# Substitutions in an antibody Fv modelled against a core-binding domain protein

The target is an archaeal core-binding (CB) domain-containing protein: MAEEERKPFVEKCEAILDEFYDYLVDEKSLSERTANSHYQVIHIFNEFLARQTDVGDYSEVTKGIANTYFKQWYRRKVWGGPNIDRISITLKKFFLFLKEKKGIHNKKVLEE

The starting Fv, with its heavy chain (HC) and light chain (LC) each numbered sequentially: VH: EVQLVESGGGLVQPGGSLRLSCAASGYISKRALINWVRQAPGKGLEWVGWILVSNREPTYAADFKRRFTFSLDTSKSTAYLQMNSLRAEDTAVYYCAKQIYFGPGKNTAMDVWGQGTLVTVSS VL: DIQMTQSPSSLSASVGDRVTITCSASQDVKYGLNWYQQKPGKAPKVLIYFTKIEKSGVPSRFSGSGSGTDFTLTISSLQPEDFATYYCQQSYGTPLTFGQGTKVEIK

Predicted starting complex, target first:
Amino acid sequence: MAEEERKPFVEKCEAILDEFYDYLVDEKSLSERTANSHYQVIHIFNEFLARQTDVGDYSEVTKGIANTYFKQWYRRKVWGGPNIDRISITLKKFFLFLKEKKGIHNKKVLEE
Amino acid sequence: EVQLVESGGGLVQPGGSLRLSCAASGYISKRALINWVRQAPGKGLEWVGWILVSNREPTYAADFKRRFTFSLDTSKSTAYLQMNSLRAEDTAVYYCAKQIYFGPGKNTAMDVWGQGTLVTVSS
Amino acid sequence: DIQMTQSPSSLSASVGDRVTITCSASQDVKYGLNWYQQKPGKAPKVLIYFTKIEKSGVPSRFSGSGSGTDFTLTISSLQPEDFATYYCQQSYGTPLTFGQGTKVEIK
């Protein structure tokens, strides 16, 4: 039986996500509006990982989870949020950030 | 995991003052909004206001602006609700609840709640 | 201020029933509509936010729909643990406002 309560994982990821926002603004010189859009997508992605998957670390995310399953779920469940066309861009930026700044490697997701 | 615990409730006479605390454990995002929500006995939920952690900017529902003040002590991971000029109709369970700020009109839900603290205003 | 009106105020239902609770906003709130469950003596618990997104740990029998001013919470097959009071809440504008609540009781 997959665990349904993934609150510890989501909360652990909040700190990482705050760092990602700062990285986008401070190091990549994105506008706050653009960085906030990326922030929103990753926040929703973390909720998806916690509810719909058994993932406990970003290195465990598969291509299928990130590029297929998340997009299908997002299209069905997320209305009024950032456009679905931005999902791949945001995930690529996020996983590069994880590699560069957090030492978390997931070559499979980046190979898109 | 994030937990919130309210304290400081009790019995107070009309016109009195009381300070409630909301102590957080675990990580609190700088984008967190710490909300105060109250519930009178047998009644529904009423939003009192929030404070944004990053800049300590409060927003109050109109009925509370003049009598209630929010503050934060980040060294203690604690938010405060100062209540002054209390009235009988302020009798309620007071909750604090965490929400993530996405921007105007885009916030998440209040996804972490404390257990509540009872304030009774009676002669 | 944006007023939220729930219907019905209370209902009685049996285990296994499909339950529908509606929430109307006095102004357009887009998708900024949340649903909470509250059991006696307990704090509210979020079920759904942004109209349709179920929180982690929320059973699949709960779903949300709507947009703008009219929203629905559906429980597809009521379970014994679902007897509670349900609140809608808009997050589109301040002050944040709640519906008056819908009490779901066992028949």

All structures and binding outcomes below are computational predictions, and none has been measured.

## Trial 1: LC Y31I/T51I/K55Y

LC Y31I/T51I/K55Y lowered computed binding relative to the starting design, which was retained. In CDR-L1, LC Y31 had rested against the target's loop residues W79 and G80; isoleucine reached only W79, which LC I51 in CDR-L2 now also touched. LC Y55 still lay against target E47 but lacked the lysine's salt bridge to it and its backbone hydrogen bond to target R51. Those polar losses may have outweighed the added packing.

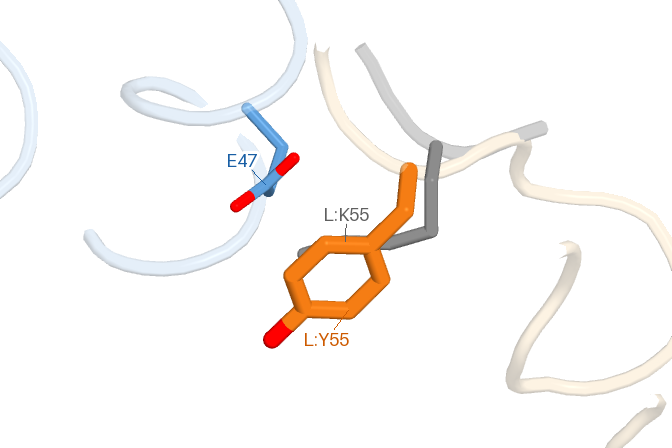
LC K55Y beside target E47, with the old side chain in gray, the new one in orange and target residues in blue. Only one of the repeated predictions is pictured each time, with dashes for its possible hydrogen bonds; the text goes by what most predictions agree on, which may be fewer bonds.

## Trial 2: HC Y27D/R31I/F102L

HC Y27D/R31I/F102L made a much poorer predicted binder than the starting design, and no reliable pose emerged. In CDR-H1, HC Y27 had covered target E14 and A15 and hydrogen-bonded to D18, while HC R31 lay against target Y21 and Y39. In CDR-H3, HC F102 had sat against the target's helical Y39, Q40 and H43. All three replacements were smaller, and the aspartate would probably have faced repulsion from the acidic helix.

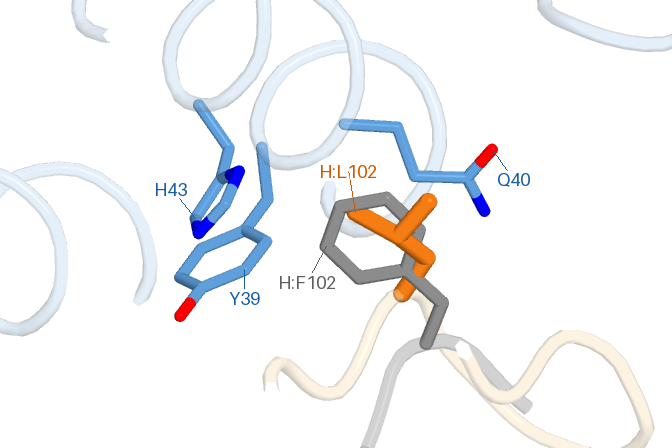
HC F102L laid onto the earlier design's pose, with target Y39, Q40 and H43.

## Trial 3: HC I100V/V112Y and LC E54W

The modelled interaction got weaker with HC I100V/V112Y and LC E54W, so the starting design stayed. In CDR-H3, the shortened HC V100 traded target Y39 for H43, and HC Y112 only grazed target R51. LC W54 kept the glutamate's contact with R51 but could not form its salt bridge to target K77. Removing an acid from between two basic residues plausibly contributed, as may the lost contact between LC I53 and target W73.

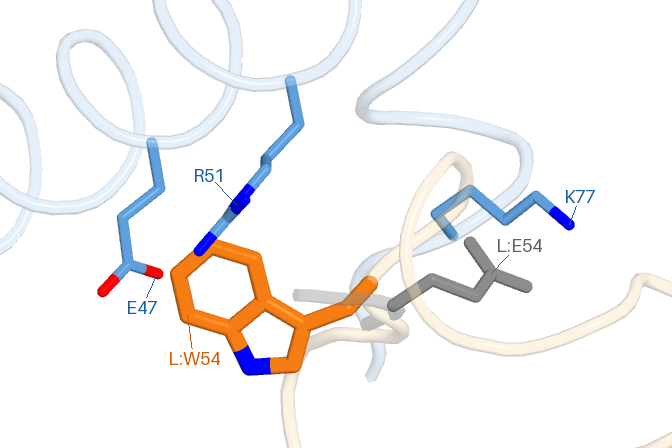
LC E54W with target E47, R51 and K77.

## Trial 4: HC K30R/K106S and LC Y31I

HC K30R/K106S with LC Y31I was expected to enhance affinity and became the best design so far. HC R30 preserved the lysine's salt bridge to target D22. In CDR-H3, HC K106 had only brushed target Q40, whereas serine hydrogen-bonded to it, although the HC F102 backbone lost its own bond to Q40. LC I31 again touched W79 without G80. Nearby, HC T108 met target H43, LC F50 met I44 and LC K52 met K77. The short serine may have allowed a closer fit, but its effect was not isolated.

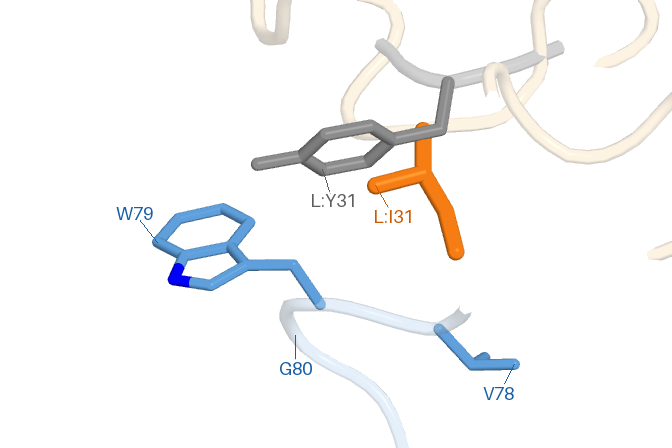
LC Y31I with target V78, W79 and G80.

## Trial 5: LC Y49N/I53L/S56D

LC Y49N/I53L/S56D was predicted to destabilize the complex severely and was dropped. The framework residue LC Y49 had leaned on target E47, and asparagine found no steady partner. LC I53 had fitted against target I44, W73 and V78, but leucine kept only W73, suggesting that this hydrophobic patch is sensitive to side-chain branching. LC D56 gained a salt bridge to target R51, yet the pose shifted and HC E1 lost its contacts with target K7 and E11.

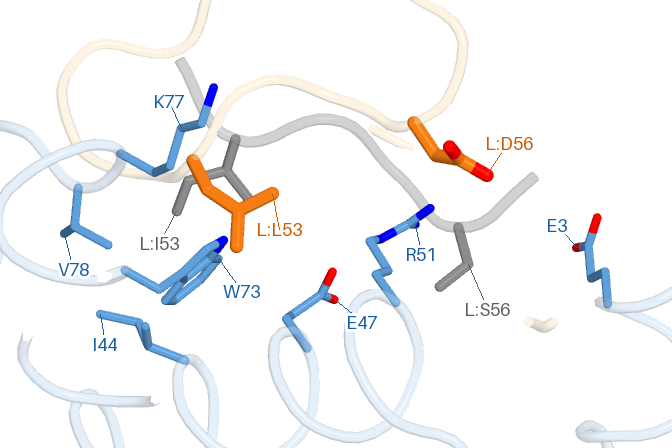
LC I53L/S56D with target E3, I44, E47, R51, W73, K77 and V78.

## Trial 6: HC R30Y/F102H and LC Y49V

Computed binding fell sharply for HC R30Y/F102H with LC Y49V, and the variant could not be placed with confidence. Tyrosine removed the charge that HC R30 had paired with target D22, and valine shortened the LC side chain that had reached target E47. Histidine kept a ring at HC 102, but a smaller, more polar one that may suit target Y39, Q40 and H43 less well.

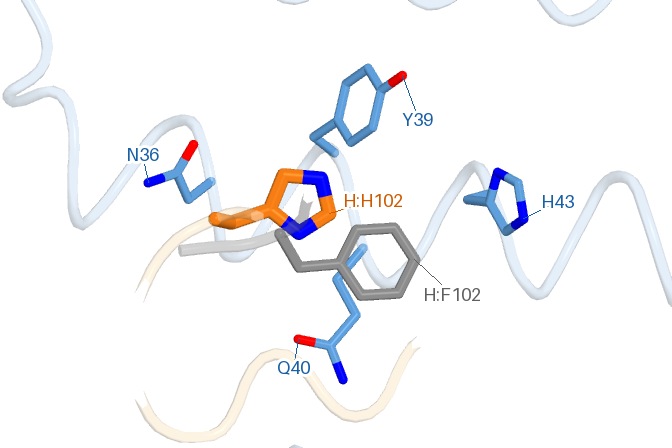
HC F102H laid onto the earlier design's pose, with target N36, Y39, Q40 and H43.

## Trial 7: HC N107T/A109G and LC K55Y

HC N107T/A109G with LC K55Y gave a better predicted binder, which was carried forward. Neither CDR-H3 position had a steady target contact before or after. LC Y55 gave up the lysine's packing and salt bridge with target E47, but unlike in trial 1 it kept the backbone hydrogen bond to R51. The contacts did not explain the gain; a change in CDR-H3 conformation is one possibility. The E47 salt bridge was apparently dispensable in this background.

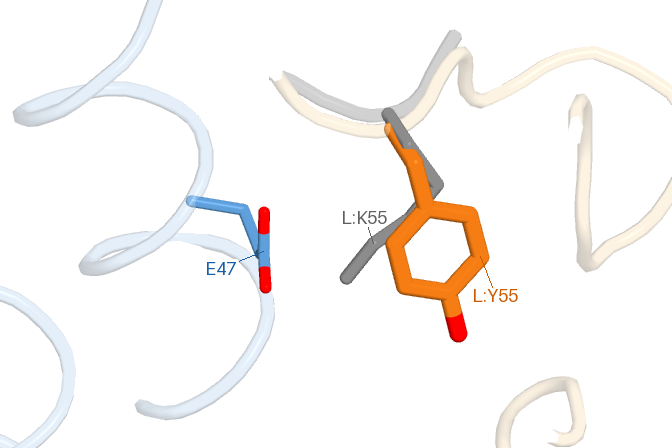
LC K55Y beside target E47.

## Trial 8: HC F102Q and LC E54Y/Y55E

With HC F102Q and LC E54Y/Y55E, the modelled interaction became far weaker and the pose was uncertain. Glutamine replaced the ring lying against target Y39, Q40 and H43. The CDR-L2 substitutions took the acid away from its partner, target K77, and moved it to a position near target E47, where like charges may have repelled.

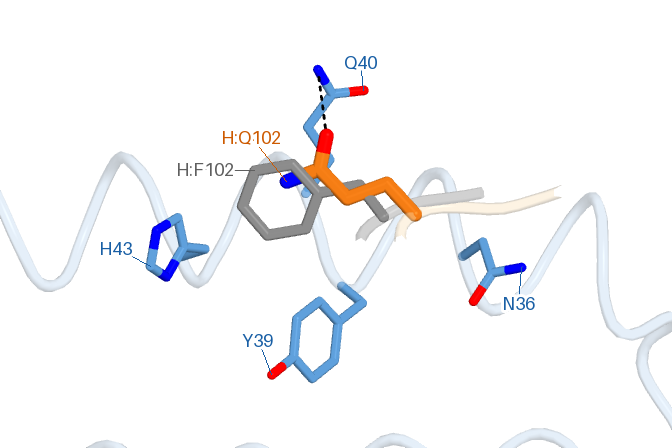
HC F102Q with target N36, Y39, Q40 and H43.

## Trial 9: HC I100V/G103P and LC F50Y

HC I100V/G103P with LC F50Y was expected to reduce affinity substantially and was not kept. HC I100 had been seated against target Y39 and H43, which valine only skimmed. HC P103 made closer contact with target N36, and LC Y50 hydrogen-bonded to Q40 while staying against I44. However, HC S106 lost its bond to Q40 and HC T108 left H43. Proline may have constrained CDR-H3, or the new hydroxyl may have competed for Q40.

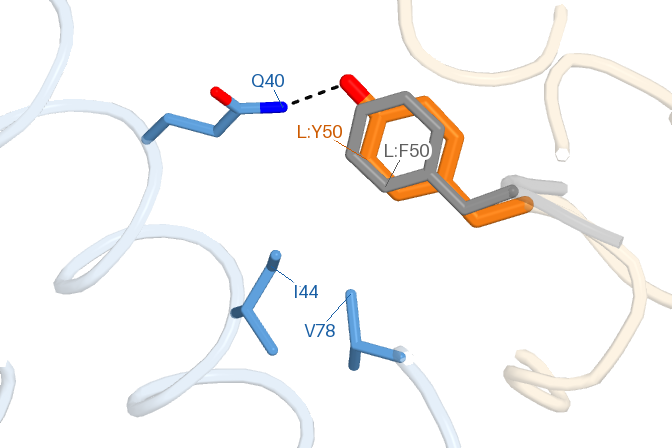
LC F50Y with target Q40, I44 and V78.

## Trial 10: HC R31Y/Y101T and LC I31V

HC R31Y/Y101T and LC I31V sent computed binding steeply down, leaving no trustworthy pose. HC R31 had lain along target Y21 and Y39 and hydrogen-bonded to N36, a combination that a rigid tyrosine might not reproduce. HC Y101 had only grazed target Y39, and LC I31 the V78–W79 loop, so the arginine was the likeliest loss.

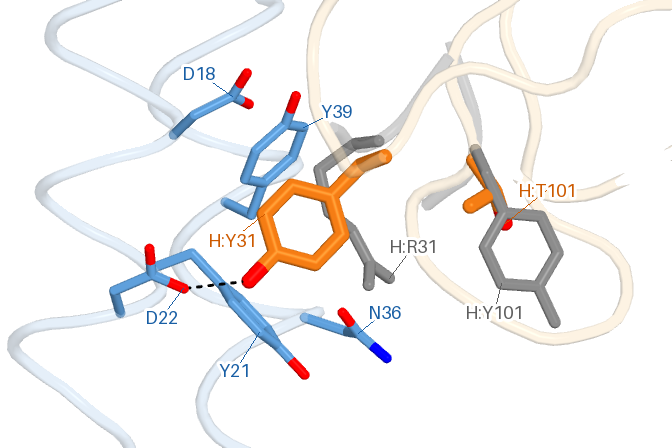
HC R31Y/Y101T with target D18, Y21, D22, N36 and Y39.

## Trial 11: HC F102Q and LC K52Q/S56K

The variant HC F102Q with LC K52Q/S56K was a far poorer predicted binder. HC Q102 still touched target Y39 and Q40 but not H43; HC I100 also left H43, and HC S106 lost its bond to Q40. LC Q52 kept contact with target K77 while adding W79 and a hydrogen bond to the R76 backbone. LC K56 touched target V10 instead of E3. These new contacts seemingly could not offset a loosened CDR-H3.

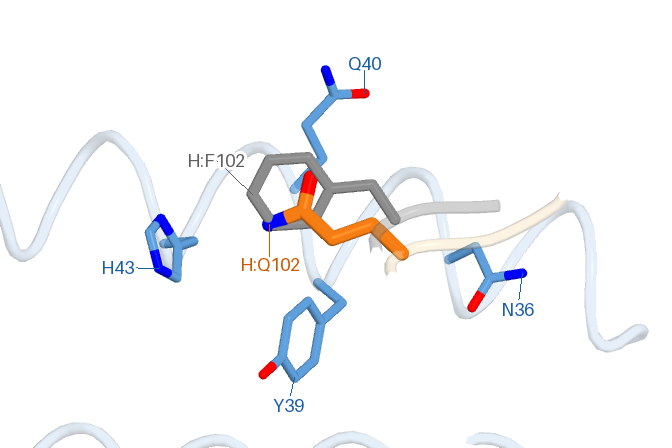
HC F102Q with target N36, Y39, Q40 and H43.

## Trial 12: HC S29T/I100N/G103R

A large destabilization was predicted for HC S29T/I100N/G103R. In CDR-H1, HC T29 kept the serine's hydrogen bond to target D18 but lost contact with E14. HC N100 stayed against target H43 and replaced packing against Y39 with hydrogen bonds to Y39 and E14. HC R103 merely brushed target Q40, as glycine had N36. The contacts gave no clear explanation, though burying an amide in place of isoleucine can cost more in desolvation than hydrogen bonds repay.

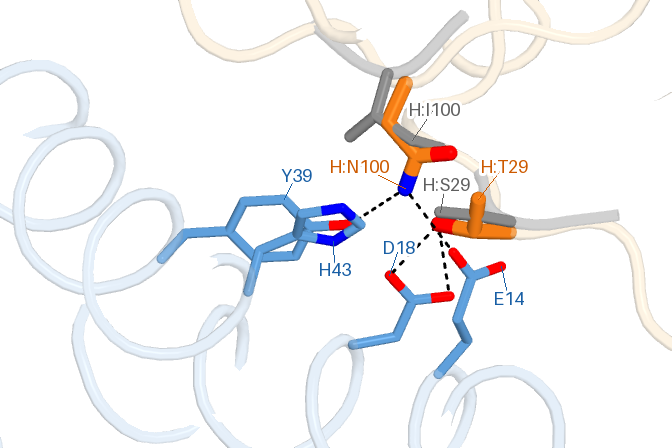
HC S29T/I100N with target E14, D18, Y39 and H43.

## Trial 13: HC S106D and LC Y49L/S56L

Computed binding dropped heavily with HC S106D and LC Y49L/S56L, and no dependable pose was found. Aspartate put a charge where HC S106 had hydrogen-bonded to target Q40, and unlike serine it normally cannot donate a side-chain hydrogen bond. LC Y49 had lightly touched target H43, I44 and E47, and LC S56 had rested against E3. The leucines removed hydroxyls from largely polar surroundings, which may have added to the cost.

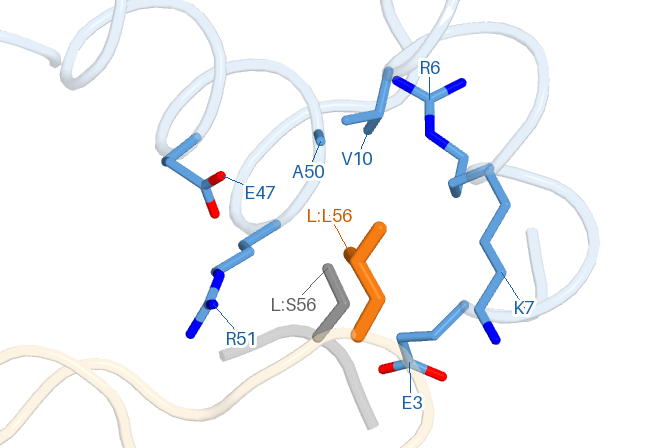
LC S56L with target E3, R6, K7, V10, E47, A50 and R51.

## Trial 14: HC Y101Q/T108S and LC T51I

HC Y101Q/T108S with LC T51I was predicted to stabilize the complex and became the best design so far. The substituted residues made little contact: HC Q101 lost the tyrosine's slight touch on target Y39, HC S108 eased away from H43, and LC I51 just reached W79. Elsewhere, LC Y49 gained a hydrogen bond to target H43, LC E54 a salt bridge to R51, and HC V2 contact with E11, while HC I100 left H43. The benefit was probably indirect, through a resettling of neighbouring residues.

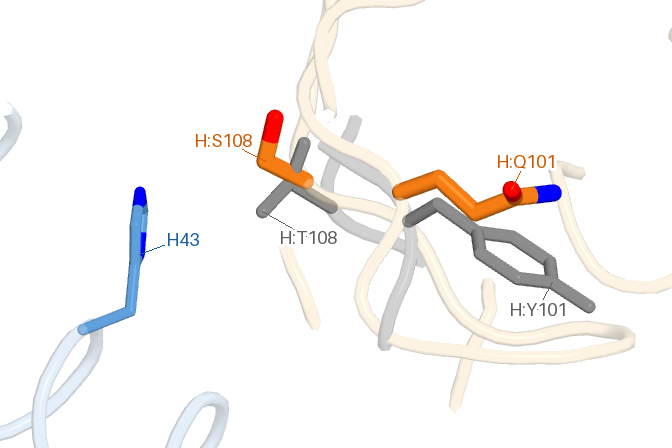
HC Y101Q/T108S with target H43.

## Trial 15: HC Y27L/S106R and LC K52S

The modelled interaction weakened greatly with HC Y27L/S106R and LC K52S. HC Y27 had spanned target E14, A15 and D18 and hydrogen-bonded to D18; leucine touched only A15. HC R106 still bonded to target Q40, and LC S52 bonded to the K77 backbone but lost the lysine's packing there. HC V2 also left target E11, and HC D111 came close to the like-charged E14. This suggested that the tyrosine helped position the heavy chain on the acidic helix.

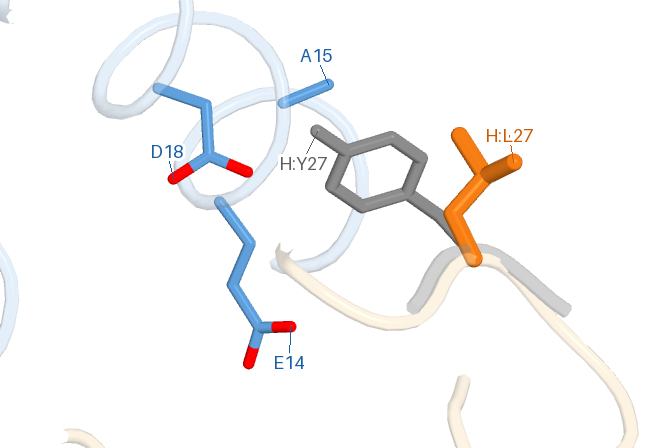
HC Y27L with target E14, A15 and D18.

## Trial 16: HC S29N and LC Y55M/S56T

HC S29N with LC Y55M/S56T was expected to cut affinity sharply. HC N29 still touched target D18, but its hydrogen bond moved from D18 to Y39. LC M55 kept the backbone bond to target R51 and lost the packing that tyrosine had by then made against E47. LC T56 exchanged the serine's bond to the target R6 backbone for bonds to E47, and touched R6, K7, V10 and A50. Meanwhile, HC Y27 left target E14, HC V2 left E11, and HC E1 and HC D111 approached target acids. Poorer heavy-chain seating may have outweighed the threonine's gains.

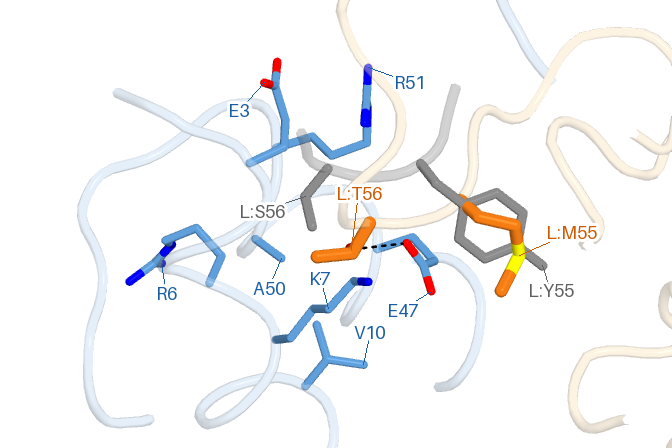
LC Y55M/S56T with target E3, R6, K7, V10, E47, A50 and R51.

## Trial 17: HC S29F and LC I53E/Y55D

HC S29F with LC I53E/Y55D produced a much poorer predicted binder whose pose could not be resolved. Phenylalanine added bulk and removed the hydroxyl that had bonded to target D18. LC E53 would have brought a charge to the target's hydrophobic I44, W73 and V78, and LC D55 another beside the acidic E47. Any of these could have been responsible.

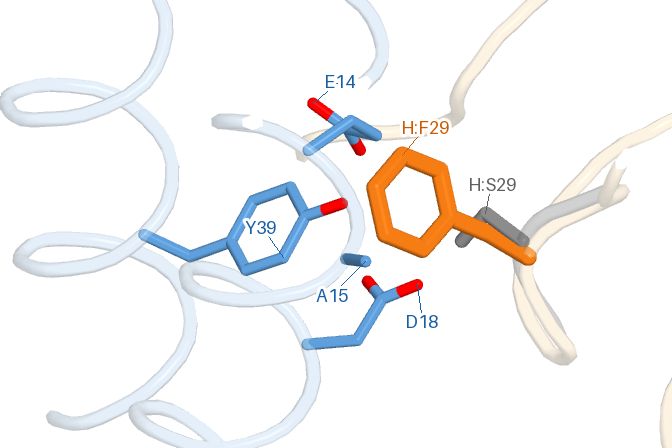
HC S29F laid onto the earlier design's pose, with target E14, A15, D18 and Y39.

## The final design

The best design overall came from trial 14 and carried HC K30R/Y101Q/K106S/N107T/T108S/A109G and LC Y31I/T51I/K55Y. It was a far better predicted binder than the starting design, with a confidently modelled interface. It included all the substitutions that had together lowered computed binding in trial 1, which suggests that their effects depended on their background.

Final sequence: VH: EVQLVESGGGLVQPGGSLRLSCAASGYISRRALINWVRQAPGKGLEWVGWILVSNREPTYAADFKRRFTFSLDTSKSTAYLQMNSLRAEDTAVYYCAKQIQFGPGSTSGMDVWGQGTLVTVSS VL: DIQMTQSPSSLSASVGDRVTITCSASQDVKIGLNWYQQKPGKAPKVLIYFIKIEYSGVPSRFSGSGSGTDFTLTISSLQPEDFATYYCQQSYGTPLTFGQGTKVEIK

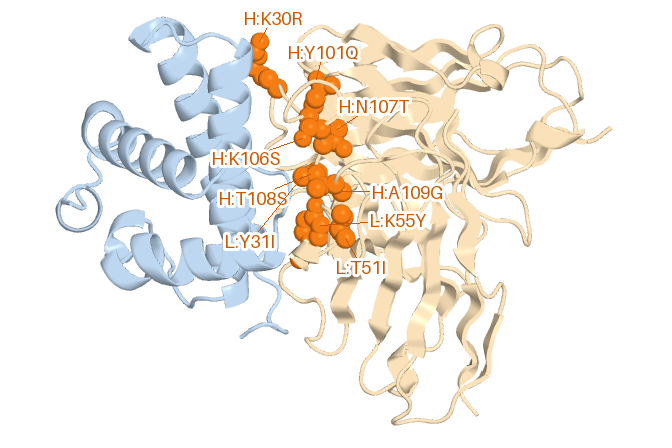
The whole final complex, with the target in pale blue, the binder in pale orange and side chains that differ from the start as orange spheres.

## What this target wants from a binder

Substitutions were always made in groups, so preferences at single positions are inferences. Along the target's acidic helix, the predictions favor tyrosine at HC 27 and a small serine at HC 29, both hydrogen-bonding to D18. Arginine at HC 31 suits target Y21, Y39 and N36.

Around target Y39, Q40 and H43, they favor phenylalanine at HC 102, isoleucine at HC 100, a flexible glycine at HC 103 and serine at HC 106. Every variant that replaced HC F102 had far weaker computed binding.

On the light chain, they favor tyrosine at LC 49 against target H43 and E47, phenylalanine at LC 50 against Q40 and I44, and isoleucine at LC 53 against I44, W73 and V78. LC K52 lies along target K77, the acid of LC E54 pairs with R51 and K77, and LC Y55 and a small LC S56 fit around E47 and R51.

The predictions argue against shrinking the main aromatic contacts, putting polar groups on the hydrophobic patches, placing acids beside the target's acids, or trading established packing for an extra hydrogen bond. They favor keeping these anchors and adjusting the lightly engaged residues around them, particularly in CDR-H3.